Engineer: The target is a phasin family protein from Actinomycetes, possibly just one domain of it: MADAKTTAQNVTADLEATAGRIRELNEKLITAAKQNGNVSLDVYEKTLTDMLSFSQQAADSTQNEVISAITKAHSDYITSITKVFTGAARDALK

The starting binder is a nanobody, numbered sequentially along its chain: EVQLVESGGGLVQPGGSLRLSCVGSGRFFYDYPIGWYRQAPGQEPEFLARITLLGNTDYADSVKGRFTISRDLAKSTVYLQMDYLKPEDTAVYYCNAYRSFSGPEAWGQGTQVTVSS

Predicted starting complex, target first:
């Protein structure tokens, strides 16, 4: 053990460098998780709007104005609730 | 495939306002989140604002309070209202339709905004 002071200094520097690398990796993982969350909400909103559009087309094909109007009212309600939910979820990801 | 055309750029004095338009064409324009980006020469594109499929909005901190994104679905148009413009806002402005899992994003050709005395 020729130089205990130099060895201790080297270990301390290695630990500090390792802590810095872990911090950088953690920040990158959090950023990636936030990005994936927004992409998932975009996919969810598109899936929902596609299903509601399909339902409206089916209702319109009956040529019954009452059925078309009821379907639209339900779709607008679902969209409004979903917009509040996904908006809050996106805010939580910020 | 969505095709996008930006317009409304021009020369404006500091403190002035401009409204940019992004007109979409194609079958699925209103099925995409639409965003605005800008790029100054020699720099990476900067995110500015985004409006989601259901109409929620998000802004970069650098423009929050000065820029407002909105849309008119009947006209297939997304707007960027830019107020209190500064010389550092000078750039080419692009709109973008994001497709999170189906390949390259759709981009417009850009519109030049110049803020100068």
């Amino acid at each position: 053990m020729a130089d205990a002071k130099t060895t201790a200094q080297n270990v301390t520097a290695d630990l500090e460098a390792t802590a810095g690398r872990i911090r950088e990796l953690n920040e990158k993982l959090i950023t990636a998780a936030k990005q994936n969350g927004n992409v998932s909400l975009d996919v969810y909103e598109k899936t929902l709007t596609d299903m509601l559009s399909f339902s409206q087309q089916a209702a319109d094909s009956t040529q019954n104005e009452v059925i078309s109007a009821i379907t639209k009212a339900h779709s607008d309600y679902i969209t409004s609730i979903t917009k509040v939910f996904t908006g809050a979820a996106r805010d939580a990801l910020k | 495939e969505v095709q996008l055309v930006e317009s409304g750029g021009g020369l404006v004095q500091p403190g002035g306002s401009l409204r940019l338009s992004c007109v979409g064409s194609g079958r699925f324009f209103y099925d995409y989140p639409i965003g605005w980006y800008r790029q100054a020469p020699g720099q990476e594109p900067e995110f500015l604002a985004r409006i989601t499929l259901l109409g929620n909005t998000d802004y970069a901190d650098s423009v929050k309070g000065r820029f407002t994104i909105s849309r008119d679905l009947a006209k297939s148009t997304v707007y960027l209202q830019m107020d209190y413009l500064k010389p550092e806002d000078t750039a080419v402005y692009y709109c973008n339709a994001y497709r999170s899992f189906s390949g390259p994003e759709a981009w417009g050709q850009g519109t030049q905004v110049t803020v100068s005395s």

Analyst: Every structure and binding outcome here is computed by a model rather than measured.

Engineer: The first round is L54I, in the binder's CDR2. Does the variant hold onto the target as well as before?

Analyst: No, it is predicted to hold on less well. Leu54 rests against the target's Glu45, Thr82 and Lys83, whereas the variant has no reliable placement. Isoleucine branches closer to the backbone, which may fit poorly in this setting.

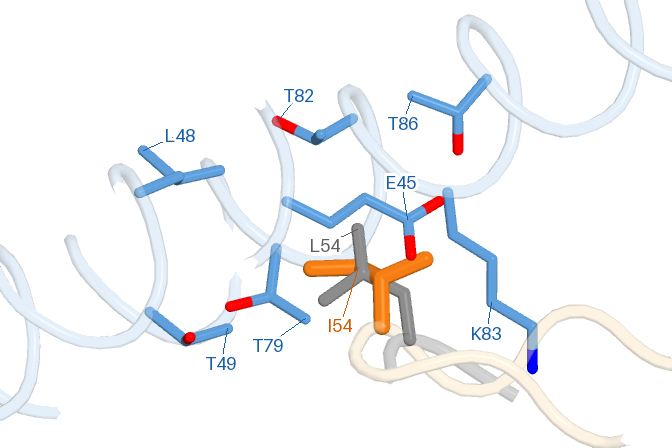
L54I is shown near target Glu45, Thr82 and Lys83, with the old side chain gray, the new one orange and target residues blue. In every panel, a dashed line is a polar contact in that particular model; the text follows the consensus of the predictions, so the two can differ.

Engineer: Should D31Y, in CDR1, go forward into affinity maturation?

Analyst: No, it is predicted to undermine binding severely. The binder's Asp31 lies against target Lys46 and forms a salt bridge with it, despite the like charge of target Asp50 nearby. The tyrosine variant cannot be placed with confidence. Losing the charge or adding a bulky ring could be responsible.

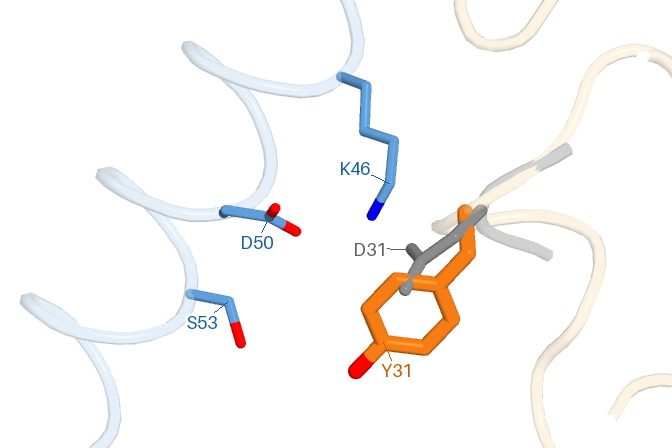
D31Y is shown with target Lys46, Asp50 and Ser53.

Engineer: How would T52E, in CDR2, change engagement with the target?

Analyst: It strengthens predicted engagement and becomes the running best. Thr52 only packs against target Arg90, while glutamate adds a salt bridge to it, which plausibly outweighs sitting near the target's acidic Asp42 and Glu45.

The surroundings shift too. The binder's Arg50 loses its salt bridge to target Asp42 but escapes the like charge of Arg90. Binder Pro33 also leaves Asp42, which gains a backbone hydrogen bond with binder Ser100 and contact with Phe101.

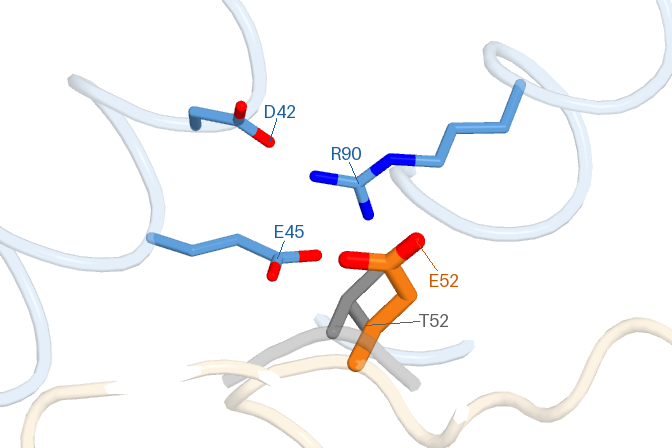
T52E is shown with target Asp42, Glu45 and Arg90.

Engineer: With Glu52 in place, does L54I raise, lower or preserve binding?

Analyst: It lowers predicted binding sharply. Leu54 now nestles among target Glu45, Leu48, Thr79, Thr82 and Lys83, and isoleucine again leaves the binding geometry uncertain. The two side chains are equal in size and similarly hydrophobic, so shape is the likely issue in this background.

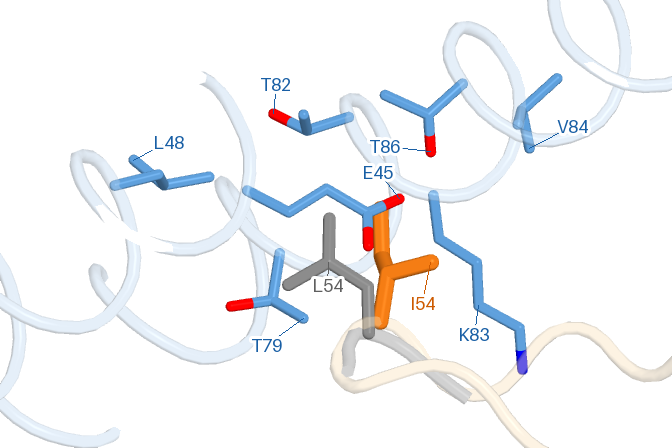
L54I is overlaid on the earlier design's pose, near target Glu45, Leu48, Thr79, Thr82 and Lys83.

Engineer: How does binding shift, if at all, with Y30H in CDR1?

Analyst: It shifts downward in the prediction. The binder's Tyr30 has no lasting contact with the target, and histidine only grazes target Thr49. The contacts don't explain the drop, though tyrosine might help shape the loop.

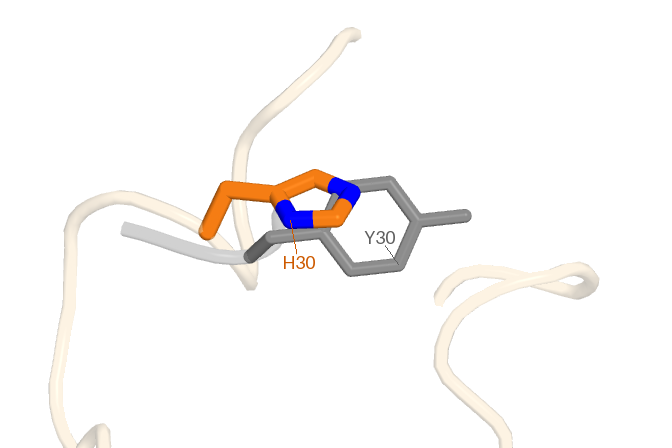
Y30H is shown with no target residue close enough to draw.

Engineer: Does S100L, in CDR3, impair binding?

Analyst: Yes, predicted binding is badly impaired. The binder's Ser100 hydrogen-bonds to target Asp42 through both side chain and backbone, and the leucine variant has no dependable pose. Leucine lacks the hydroxyl and would bring hydrophobic bulk up to a charged group, so a small polar residue probably suits this spot better.

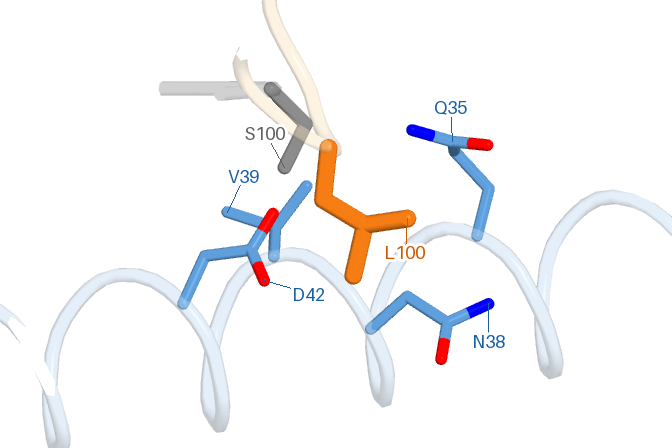
S100L is overlaid on the earlier design's pose, near target Asn38, Val39 and Asp42.

Engineer: This round combines F29A in CDR1, E52T in CDR2 and S102T in CDR3. Does that variant hold on as well as the running best?

Analyst: No, its predicted hold is weaker. Binder positions 29 and 102 make no steady target contact before or after. Thr52 still leans on target Arg90 but loses the salt bridge, and binder Arg50 returns to pairing with Asp42, close to Arg90's like charge.

Binder Ser100 loses its backbone bond to Asp42, and Phe101 trades target Asp42 and Lys46 for Val39. Undoing Glu52 is a plausible cause, but the replacements aren't separated here.

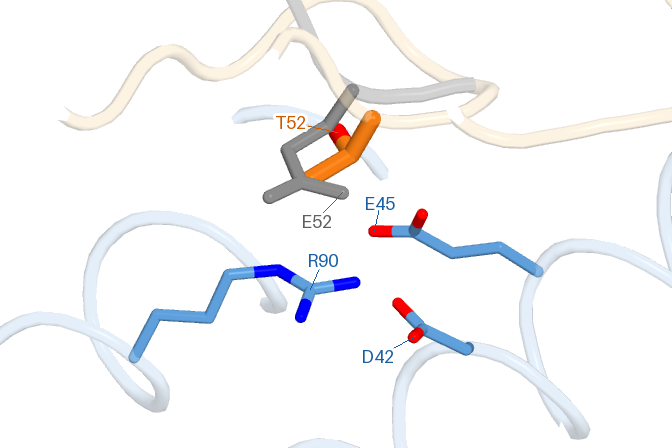
E52T is shown with target Asp42, Glu45 and Arg90.

Engineer: Should Y30F and D31F in CDR1, together with E52T, go forward?

Analyst: No, the set is expected to undermine binding heavily. In the running best, Tyr30 has no steady target contact, Asp31 touches target Lys46, and Glu52 pairs with target Arg90. The variant has no trustworthy placement. It removes two acidic groups facing basic residues, which may matter, but no single replacement can be blamed.

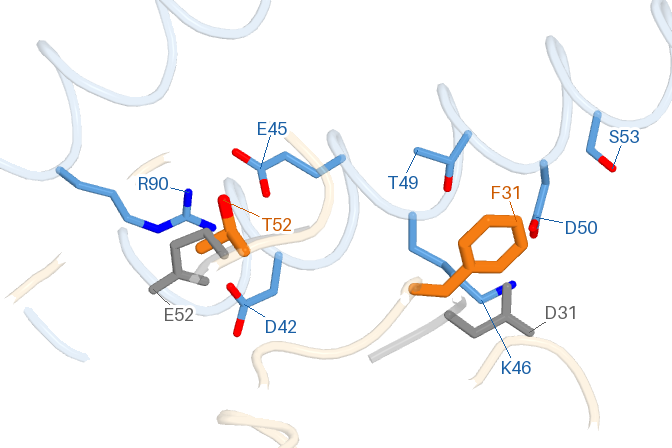
D31F and E52T are overlaid on the earlier design's pose, near target Asp42, Glu45, Lys46, Asp50 and Arg90.

Engineer: How would E52Y and L54I in CDR2, plus F101W in CDR3, change engagement?

Analyst: They strengthen predicted engagement, and all three enter the running best. Tyr52 gives up the salt bridge but still packs against target Arg90, without putting a negative charge near Asp42 and Glu45. Aromatic rings often pair well with arginine.

Ile54 loses target Leu48, keeps Glu45, Thr79, Thr82 and Lys83, and adds a backbone hydrogen bond to Glu45. Trp101 covers target Asp42, Val43 and Lys46 as phenylalanine does, but with a larger ring.

Elsewhere, binder Asp31 stops packing on Lys46, Leu53 leaves Glu45, and Ser100 loses its backbone bond to Asp42. The credit belongs to the set. Since L54I alone is unfavorable in both earlier backgrounds, its effect may depend on its companions, or they may compensate for it.

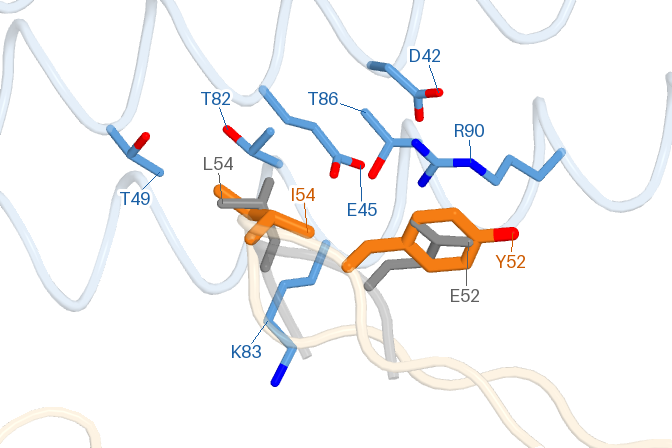
L54I and E52Y are shown with target Asp42, Glu45, Thr82, Lys83 and Arg90.

Engineer: Does Y52Q now raise, lower or preserve binding?

Analyst: It lowers predicted binding greatly. Glutamine still lies against target Arg90, and binder Asp31 even regains its packing on target Lys46, so the contacts alone don't account for it. My inference is that Arg90 favors a broad ring or an opposite charge, and glutamine offers neither.

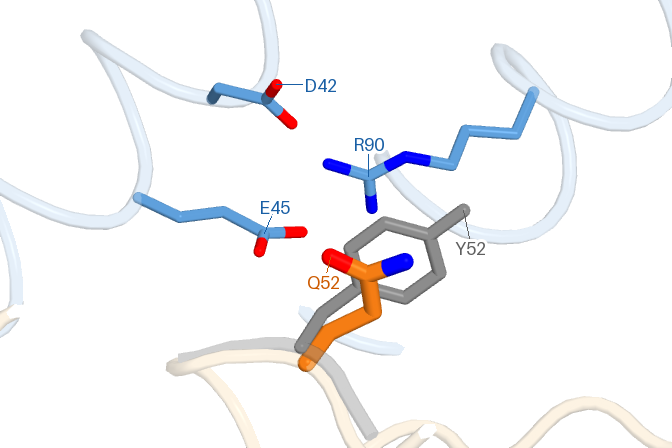
Y52Q is shown with target Asp42, Glu45 and Arg90.

Engineer: Which way, if any, does binding shift with D31H in CDR1?

Analyst: It shifts steeply downward in the model. Asp31 in the running best forms a salt bridge with target Lys46, and the histidine variant finds no convincing pose. Like tyrosine and phenylalanine, histidine swaps a small acid for a ring, so the effects of charge and size remain entangled.

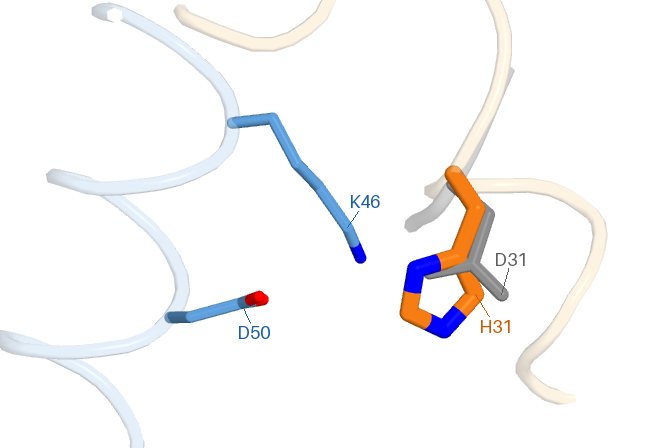
D31H is overlaid on the earlier design's pose, near target Lys46 and Asp50.

Engineer: Does D58W, in CDR2, impair binding?

Analyst: Yes, the predicted damage is large. The binder's Asp58 forms a salt bridge with Lys94, in a loop at the end of the target chain. With tryptophan, the model cannot settle on a placement. The replacement removes a charge and adds much bulk, and this round alone can't say which matters.

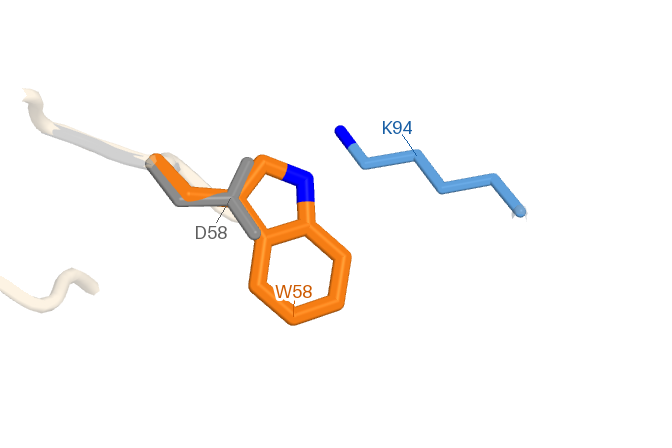
D58W is overlaid on the earlier design's pose, near target Lys94.

Engineer: With Y52G, N56L and D58W together, all in CDR2, does the binder hold on as well as before?

Analyst: No, it is predicted to hold on far less well, and its pose is uncertain. Glycine removes the ring that meets target Arg90. Binder Asn56 packs against target Lys83 and hydrogen-bonds to its backbone and to Thr86, and leucine's side chain cannot form such bonds. However, D58W is already very unfavorable alone, so the cost of the other two is unknown.

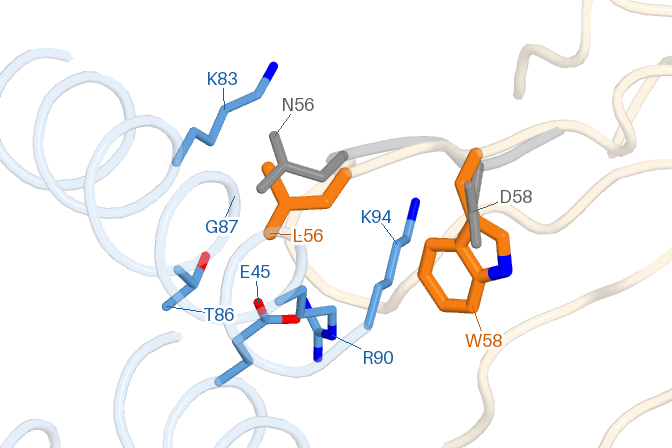
N56L and D58W are overlaid on the earlier design's pose, near target Lys83, Thr86, Arg90 and Lys94.

Engineer: Should I54N, in CDR2, be taken forward?

Analyst: No, it is predicted to undermine binding drastically. Ile54 fits against target Glu45, Thr79, Thr82 and Lys83, with its backbone bonded to Glu45, while the asparagine variant has no reliable placement. Those target residues are polar, but their carbon portions can form a nonpolar surface, which probably suits a hydrophobic side chain better than an amide.

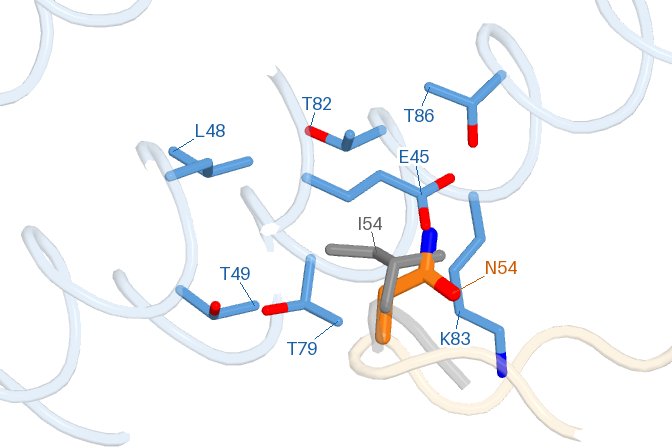
I54N is shown with target Glu45, Leu48, Thr79, Thr82 and Lys83.

Engineer: How would F29A alone, in CDR1, change engagement?

Analyst: It strengthens predicted engagement and joins the running best. Neither phenylalanine nor alanine at binder position 29 makes steady contact with the target, so any explanation is indirect, perhaps a change in how the loop sits. F29A also appears in an unfavorable combination earlier, which shows how a group can mislead about one member, although the background differs too.

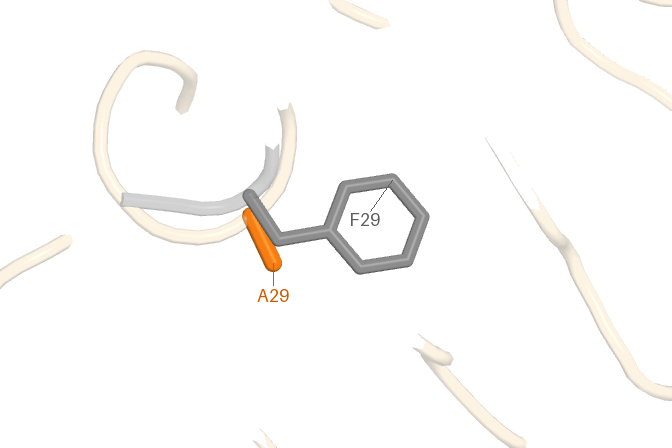
F29A is shown with no target residue near enough to draw.

Engineer: Does D58T, in CDR2, raise, lower or preserve binding?

Analyst: It roughly preserves predicted binding, and the running best keeps Asp58. Threonine loses the salt bridge and merely brushes target Lys94. That bridge therefore seems dispensable, and tryptophan's cost more likely comes from its bulk.

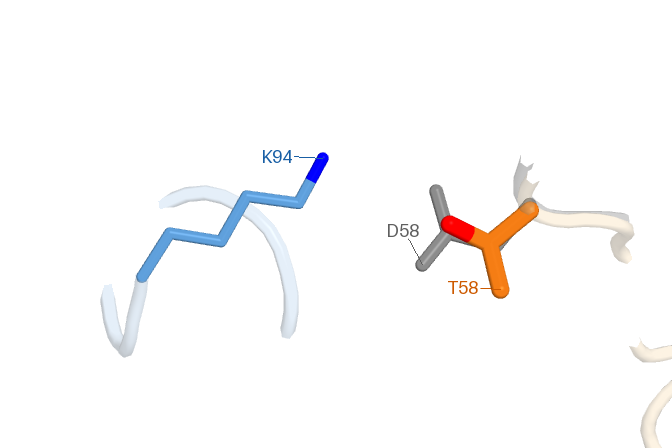
D58T is shown with target Lys94.

Engineer: Which design comes out best overall?

Analyst: The one carrying F29A, T52Y, L54I and F101W relative to the start. Its predicted binding is far better than the starting design's, though confidence in the modelled interface is only moderate.

Its sequence is: EVQLVESGGGLVQPGGSLRLSCVGSGRFAYDYPIGWYRQAPGQEPEFLARIYLIGNTDYADSVKGRFTISRDLAKSTVYLQMDYLKPEDTAVYYCNAYRSWSGPEAWGQGTQVTVSS

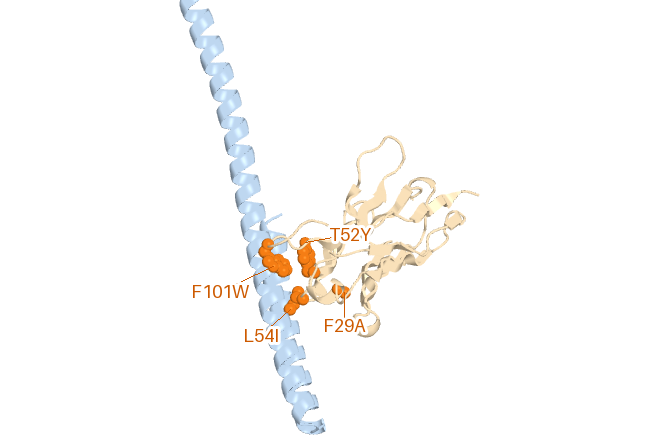
The final complex shows the target in pale blue and the binder in pale orange, with side chains that differ from the start as orange spheres.

Engineer: So what does this target want from a binder?

Analyst: The predictions favor a mix of packing and polar contacts on its helices, largely from CDR2. At binder position 52, they favor tyrosine against target Arg90, with glutamate also beating threonine. Position 54 suits a hydrophobic residue against target Glu45, Thr79, Thr82 and Lys83: leucine in the earlier backgrounds, with isoleucine succeeding only alongside Tyr52 and Trp101. Binder Leu53 rests on target Lys46, and Asn56 bonds to Lys83 and Thr86, though neither is tested alone.

In the other loops, they favor the acidic Asp31 opposite target Lys46, the small polar Ser100 at Asp42, and an aromatic at 101 across Asp42, Val43 and Lys46. Away from the contacts, alanine is preferred at 29 in the final background, while position 58 accepts aspartate or threonine.

The predictions argue against rings at binder position 31, histidine at 30, glutamine at 52, asparagine at 54, tryptophan at 58 and leucine at 100.